# Designing a minibinder against an LprI-like protein

The target is the lysozyme inhibitor LprI-like N-terminal domain-containing protein from Gammaproteobacteria.

Target sequence: MKIRVALLLVLLLPFSSHAQEFVEKPINKFPTLADFSSVSEFENNINEYVQECLYNSGGGSLVRRCFVSYELWDRELNHYYQLLYKSSDESTKKLLIMSQRSWLKSRDDTIQFNSHLLDDKYNKQGTMYLAMRADEVNTIISPIIKNRALLLKMWFELKGNH

Starting binder sequence: MSEESRERALEFLSQFDPEEIRRAAGGDREAALRLAEKVQEKAREEGRDPDSDEVTFLSKLVLAAMRAAAARRR

Predicted structure:
């Protein structure tokens, strides 16, 4: 018993030492990719938030809201798409739109297939299963959004260097 | 979380296999799923709200530990 309690306490010790009550942060209040010197620092900031949210949030369905990586990368994707669109002439815009539509279709089909596989794995009721599913979705799908966001950023920077 | 809620959560947690908790926290998703099933079943047996703070506390901390372990391996 005492050894088991000590092991549980080690696992339960906080990843954060903040005394203040955690407050959920809206997506538009997170720093942008451009605010950081590297993608790794941007992602470290996201991971720090997720850890604080998981540790300090209340129970129930709110735990799912901790997994913000998809939404933050989607925000960056849309930002660089708009920058690239606005800086492009009409023929280039047409090609960009075609590329984006194809990618969105692939994204949606990928999410649908992933959802199918994960629904079988997480086929039970409860906040714990929802949180675990959300974490796994985030792990699998967010990199796809990230990679497209970074490609659009690279294309925008290519135009600026010309 | 209040001190009273933390105490109730720790008492509830003492009913589960610490080796399985350790494996889940280390990144073993199947161990985490098995643990999730046992936690939910135990909550039902005791008439506890399966979505209450004391029942979900272990899940949140295990998941946070799993993510920290994964980050360290990068």
């Amino acid at each position: 018993m005492k050894i088991r309690v000590a092991l549980l306490l080690v696992l339960l010790l906080p990843f954060s030492s903040h005394a203040q009550e955690f407050v959920e942060k809206p997506i538009n209040k997170f720093p942008t990719l451009a605010d950081f010197s590297s993608v790794s620092e941007f992602e470290n900031n996201i991971n720090e938030y997720v850890q604080e949210c998981l540790y300090n949030s209340g129970g129930g369905s709110l735990v799912r809201r901790c997994f913000v990586s998809y939404e933050l990368w989607d925000r960056e994707l849309n930002h660089y798409y708009q920058l690239l669109y606005k800086s492009s002439d009409e023929s280039t815009k047409k090609l960009l739109i075609m590329s984006q539509r194809s990618w969105l279709k692939s994204r949606d089909d990928t999410i649908q297939f992933n959802s199918h596989l994960l629904d079988d794995k997480y086929n039970k009721q409860g906040t714990m299963y929802l949180a675990m599913r959300a974490d796994e979705v985030n792990t699998i799908i967010s990199p796809i959004i990230k990679n497209r966001a970074l490609l659009l950023k690279m294309w925008f920077e290519l135009k600026g260097n010309h | 979380m209040s001190e009273e809620s933390r105490e109730r959560a720790l008492e509830f947690l003492s009913q589960f296999d610490p080796e399985e908790i350790r494996r889940a926290a280390g990144g073993d998703r199947e161990a985490a799923l098995r643990l999730a099933e046992k936690v939910q079943e135990k909550a039902r047996e005791e008439g506890r709200d399966p979505d209450s703070d004391e029942v979900t506390f272990l899940s949140k901390l295990v998941l946070a530990a799993m993510r920290a372990a994964a980050a360290r391996r990068r």

All structures and binding effects described here are computed, and none has been measured.

1. What does A64I do in the binder's fourth helix? It is predicted to strengthen binding. The starting design cannot be placed reliably on the target, so Ala64 has no contacts to compare, but Ile64 rests against target Gln51, Leu54 and Tyr55. The larger, branched side chain probably covers a mostly nonpolar patch that a methyl group cannot. This variant becomes the parent sequence.

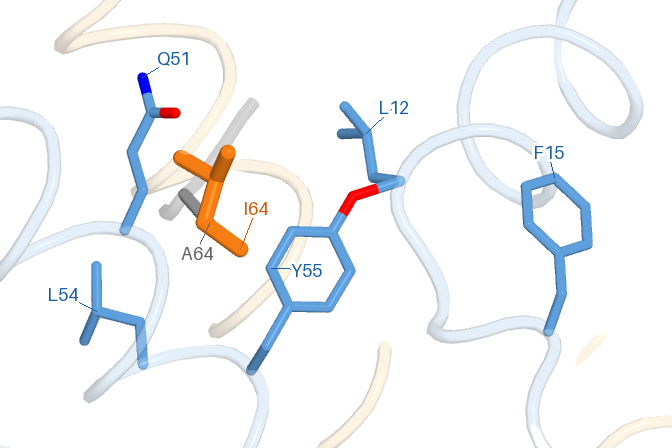
A64I is shown with the old side chain in gray, the new one in orange, and target Leu12, Phe15, Gln51, Leu54 and Tyr55 in blue. Each close-up shows one of several predicted models, with close polar atoms joined by dashes; the text goes by what most predictions agree on, which may be fewer bonds.

2. How does F57M, earlier in the same helix, compare? Predicted binding is essentially unchanged. Binder Phe57 lies against target Leu13, whereas Met57 finds no lasting partner, and binder Glu37 picks up a contact with target Tyr129. The ring's contact seems either to be worth little in this pose or to be offset by the new one. The parent sequence keeps Phe57.

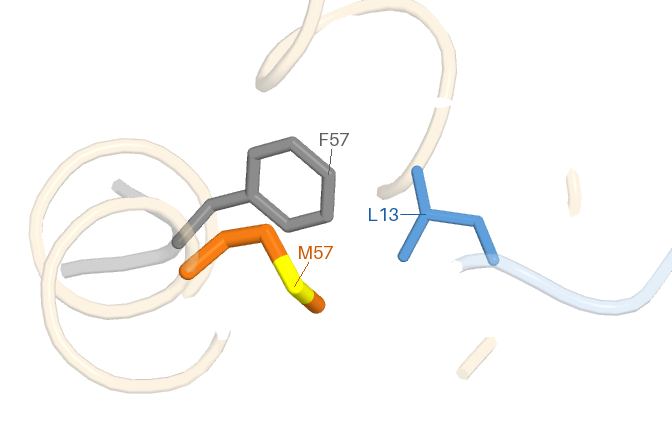
F57M is shown beside target Leu13.

3. What follows from R67L, farther along the fourth helix? This substitution is predicted to weaken binding. Binder Arg67 hydrogen-bonds to target Asn47, leans on target Val50 and Phe67, and forms a salt bridge with target Asp135. With leucine, the model finds no dependable binding arrangement. A purely nonpolar side chain can supply neither polar interaction, which may explain the loss, and Arg67 stays.

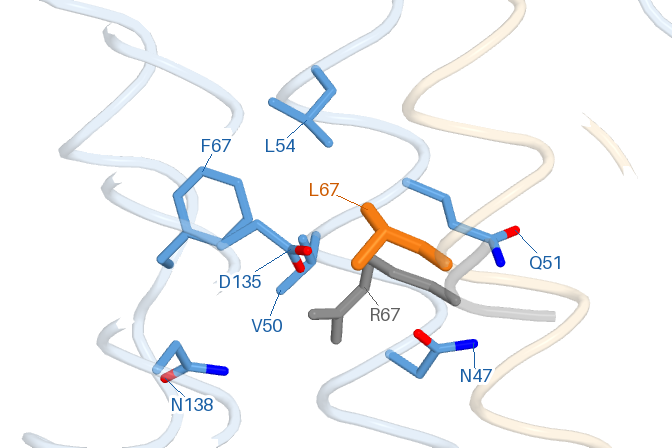
R67L is shown with target Asn47, Val50, Gln51, Leu54, Phe67, Asp135 and Asn138.

4. What happens when F57L+L63G changes two fourth-helix positions together? Binding is predicted to weaken greatly. In the parent sequence, Phe57 meets target Leu13, and Leu63 sits against target Ala131 and Asp135; the variant has no reliable placement. Glycine removes a packing side chain and tends to destabilize helices, but this pair alone cannot show which substitution is responsible. Neither is kept.

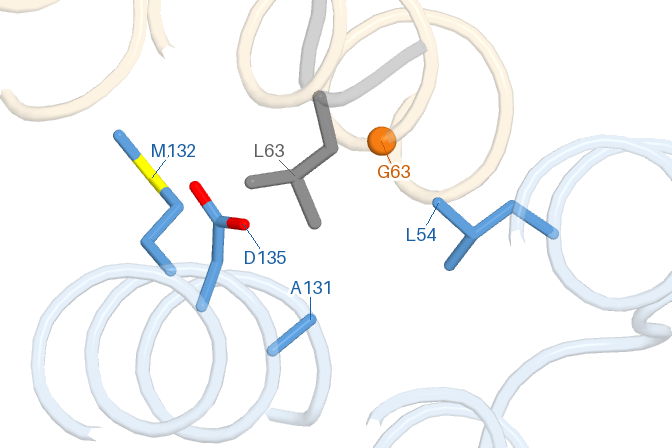
L63G is shown with target Leu54, Ala131, Met132 and Asp135.

5. What is the effect of E37R in the binder's third helix? The charge reversal is predicted to weaken binding. Binder Glu37 forms a salt bridge with Lys124 in a target loop, and with arginine the modelled complex becomes uncertain. The likely reason is that an attraction gives way to two neighboring positive charges. The parent sequence retains Glu37.

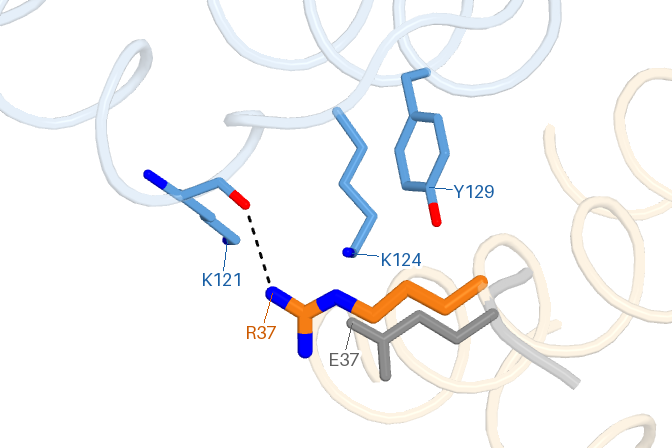
E37R is shown with target Lys121, Lys124 and Tyr129.

6. How does the fourth-helix substitution L63A fare? It is predicted to weaken binding severely. Binder Leu63 reaches target Ala131 and Asp135, while the alanine variant cannot be positioned with confidence. Because alanine suits a helix well, lost side-chain bulk is a more plausible cause than a loosened backbone. Removing Leu63 could therefore have been enough to account for variant 4 too. Leu63 stays.

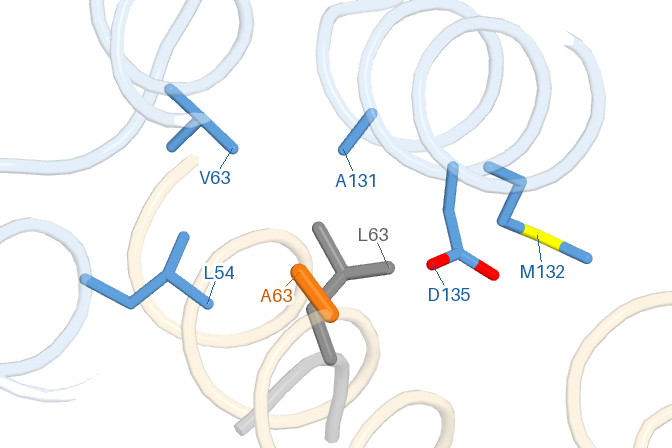
L63A is shown with target Leu54, Val63, Ala131, Met132 and Asp135.

7. What does L33Q do in the third helix? A large weakening of binding is predicted. Binder Leu33 nestles among target Lys121, Tyr122, Tyr129 and Met132, and no trustworthy pose emerges with glutamine. Aromatic rings, a methionine and the carbon chain of a lysine make a largely hydrophobic setting, where burying a polar amide is probably costly. The substitution is dropped.

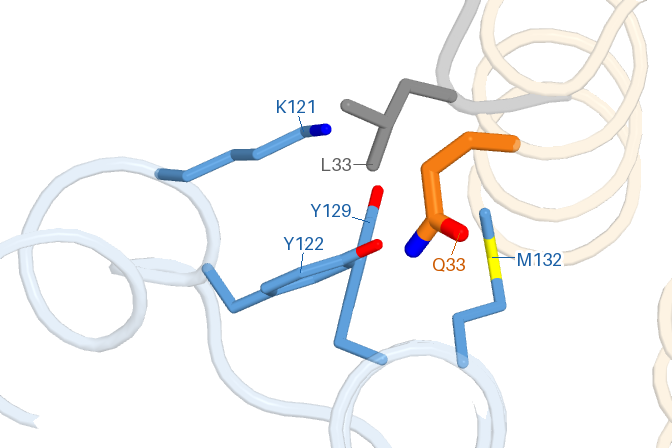
L33Q is shown overlaid on the earlier design's pose, with target Lys121, Tyr122, Tyr129 and Met132.

8. Where does V55L, near the start of the fourth helix, leave the design? Predicted binding stays about level. Binder Val55 has no consistent contact with the target, and Leu55 only grazes target Thr127 and Met128. Elsewhere, binder Gln40 gains contacts with target Gly126 and Met128, and binder Ser59 hydrogen-bonds to the backbone of target Gly60, but hydrogen bonds to target Thr127 and Asn47 disappear. These shifts may cancel out. The parent sequence is unchanged.

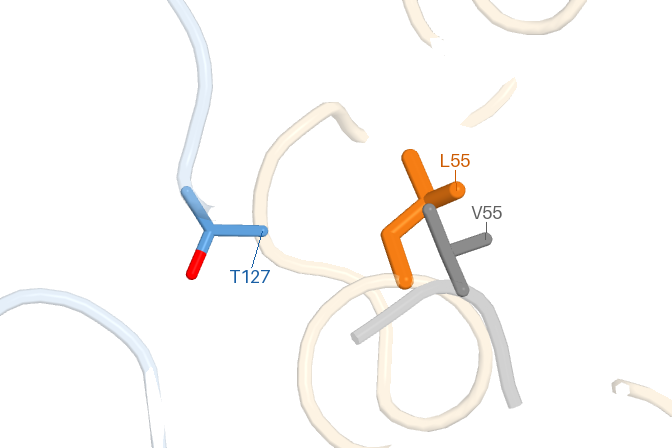
V55L is shown beside target Thr127.

9. What comes of V39W in the third helix? It is predicted to strengthen binding greatly. Both valine and tryptophan touch target Met128, so the direct contacts do not explain the size of the gain. Binder Arg29 now meets target Met132, binder Gln40 hydrogen-bonds to the backbone of target Gln125, and binder Asp51 reaches target Gly126, while binder Leu33 leaves target Lys121. The bulky ring may adjust how the binder's helices sit against this region. Trp39 joins the parent sequence.

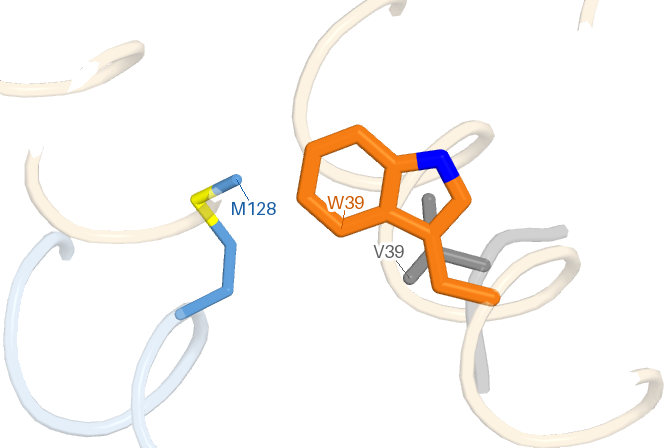
V39W is shown beside target Met128.

10. With Trp39 in place, what does the reversal I64A do? Binding is predicted to weaken sharply. Both residues make a backbone hydrogen bond to target Gln51, but alanine gives up the packing against target Leu54 and Tyr55. Binder Ile21 also loses target Leu9, and binder Thr56 loses its hold on target Thr127. Together with variant 1, this suggests that hydrophobic bulk here steadies the wider interface. Ile64 remains.

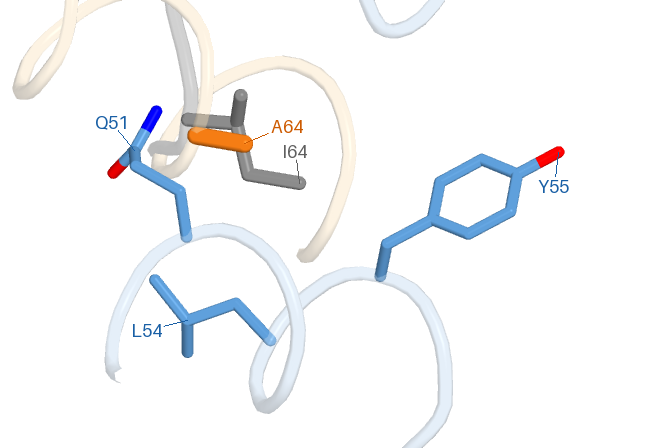
I64A is shown with target Gln51, Leu54 and Tyr55.

11. How does A32L+S59V, spanning the third and fourth helices, compare? The pair is predicted to strengthen binding. Binder Leu32 contacts target Met132, as alanine did, while binder position 59 shifts from target Thr127 and Met128 to Met128 and Met132. Among other rearrangements, binder Glu30 gains a salt bridge with target Lys121, binder Arg29 trades target Met132 for a hydrogen bond to target Thr139, and binder Thr56 loses its hydrogen bond to target Thr127. Fuller nonpolar cover of the methionines is a plausible cause, though neither substitution can be credited alone. Both are carried forward.

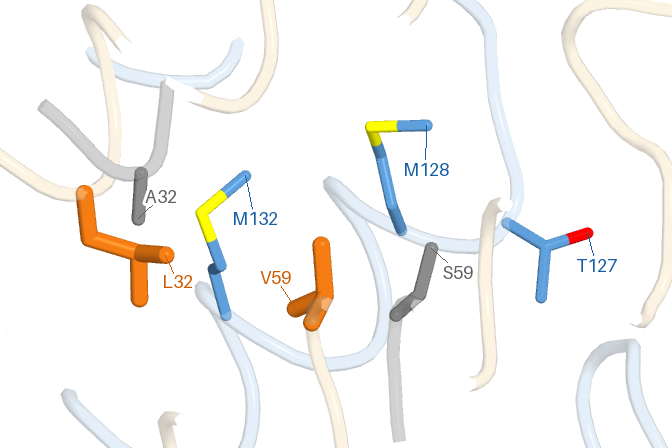
A32L+S59V is shown with target Thr127, Met128 and Met132.

12. What is the effect of V62L in the fourth helix? Little change in binding is predicted. Binder Val62 has no stable partner on the target, and the longer Leu62 merely brushes target Leu9. The position seems to lie at the margin of the interface, where an extra carbon buries little surface. The parent sequence keeps Val62.

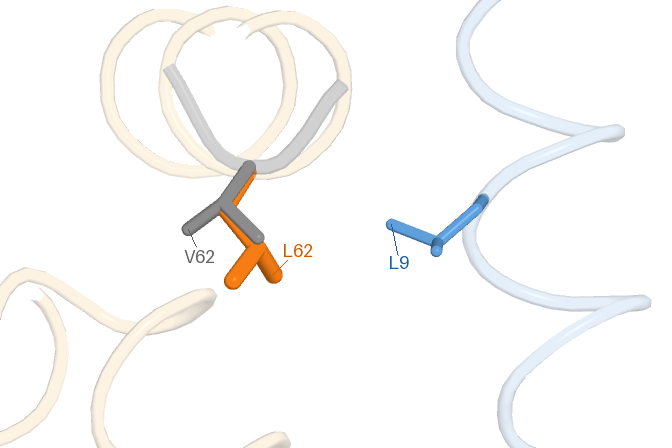
V62L is shown beside target Leu9.

13. What does F57L do on its own? It is predicted to weaken binding. In the current parent sequence, Phe57 lies against target Tyr55, whereas Leu57 makes no persistent contact. New contacts from binder Met1 to target Tyr55 and from binder Asp53 to the backbone of target Gly59 apparently do not compensate. Methionine was tolerated when the ring met target Leu13, so the ring may matter more now that its partner is aromatic. Phe57 stays.

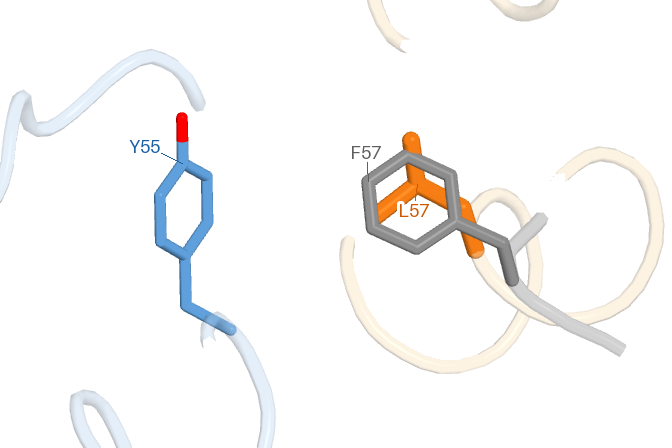
F57L is shown beside target Tyr55.

14. What happens with D51T+F57Y, in the fourth helix and the loop before it? The combination is predicted to weaken binding greatly. Binder Asp51 fits against target Gly126 and Thr127 and hydrogen-bonds to both the backbone and side chain of the latter, while Thr51 hardly reaches either residue. Binder Tyr57 only skims target Leu13 and Tyr55. Binder Leu61 and Ile64 lose target Tyr55 and Leu13, respectively, although the binder's own Leu13 gains target Leu9. Either substitution could be responsible, and neither is kept.

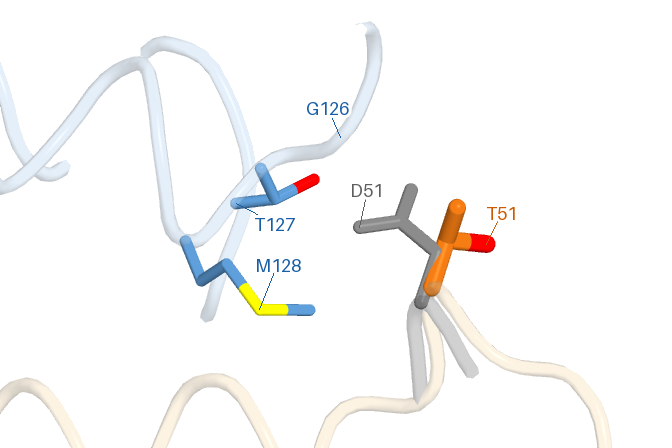
D51T is shown with target Gly126, Thr127 and Met128.

15. How does R67N fare in the fourth helix? Predicted binding holds roughly steady. Asparagine gives up arginine's contacts with target Asn47 and Val50 and replaces the salt bridge to target Asp135 with a hydrogen bond. Binder Thr56 also regains its hydrogen bond to target Thr127. Set beside R67L, albeit in a different parent sequence, this suggests that a polar partner for target Asp135 matters more than a full charge. Arg67 is retained.

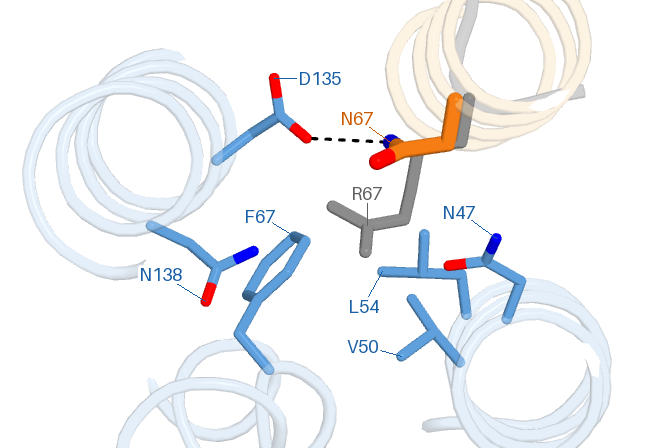
R67N is shown with target Asn47, Val50, Leu54, Phe67, Asp135 and Asn138.

16. What does V55L do in the present parent sequence? Here it is predicted to strengthen binding. Binder Val55 now touches target Met128, as does Leu55. Binder Ala36, Gln40 and Asp51 lose contacts with target Met132, Gln125 and Thr127, respectively, so the contacts alone do not explain the gain. The substitutions adopted since variant 8 may have brought this position close enough for leucine to fit the methionine more snugly. Leu55 enters the parent sequence.

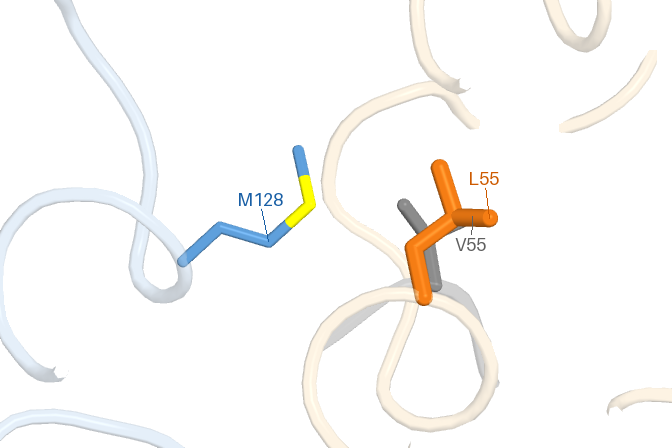
V55L is shown beside target Met128.

17. What follows from K60H in the middle of the fourth helix? Binding is predicted to stay much the same. Binder Lys60 lies along target Leu54 and Val63 and hydrogen-bonds to the side chain of target Ser57 and the backbones of target Ser57 and Gly58. Histidine keeps the packing and bonds to the backbone of target Leu54 instead, while binder Thr56 gains a hydrogen bond to target Thr127. One hydrogen-bond donor appears able to stand in for another. Lys60 stays.

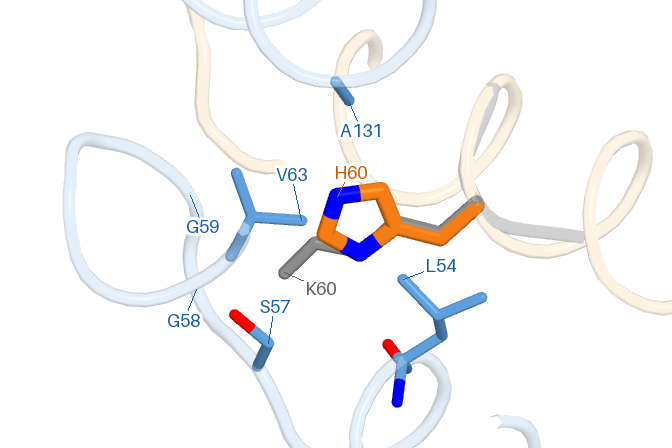
K60H is shown with target Leu54, Ser57, Gly58, Gly59, Val63 and Ala131.

The best design overall is variant 16, which carries A32L+V39W+V55L+S59V+A64I. It has a confidently modelled interface and is predicted to bind far more strongly than the starting design.

Final binder sequence: MSEESRERALEFLSQFDPEEIRRAAGGDREALLRLAEKWQEKAREEGRDPDSDELTFLVKLVLIAMRAAAARRR

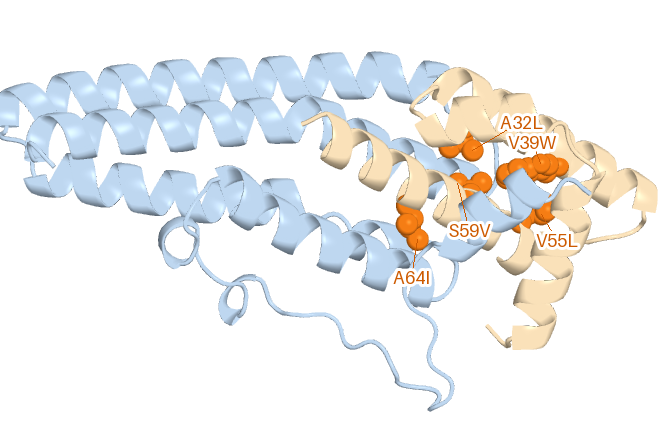
The whole final complex is shown with the target in pale blue, the binder in pale orange, and the side chains that differ from the start as orange spheres.

The predictions favor a binder whose third and fourth helices present sizeable hydrophobic side chains to two areas of the target. Around target Leu54 and Tyr55, they favor isoleucine at binder position 64 and, in the later designs, phenylalanine at 57. Around target Met128, Tyr129, Ala131 and Met132, they favor leucines at binder positions 33 and 63 and tryptophan at 39, whose benefit may be indirect. Binder Leu32 and Val59 help as a pair, and Leu55 helps in a design that already carries them and Trp39.

Around this core, the predictions favor matched polar groups: an acid at binder position 37 for target Lys124, a hydrogen-bond donor at 67 for target Asp135, and a side chain at 60 that both packs and donates a hydrogen bond. Binder Asp51 is reasonable to keep, though it is never changed alone. The changes to avoid are shrinking binder Leu63 or Ile64, making Leu33 polar, replacing Phe57 with leucine, placing a positive charge opposite target Lys124, and giving binder position 67 a purely nonpolar side chain.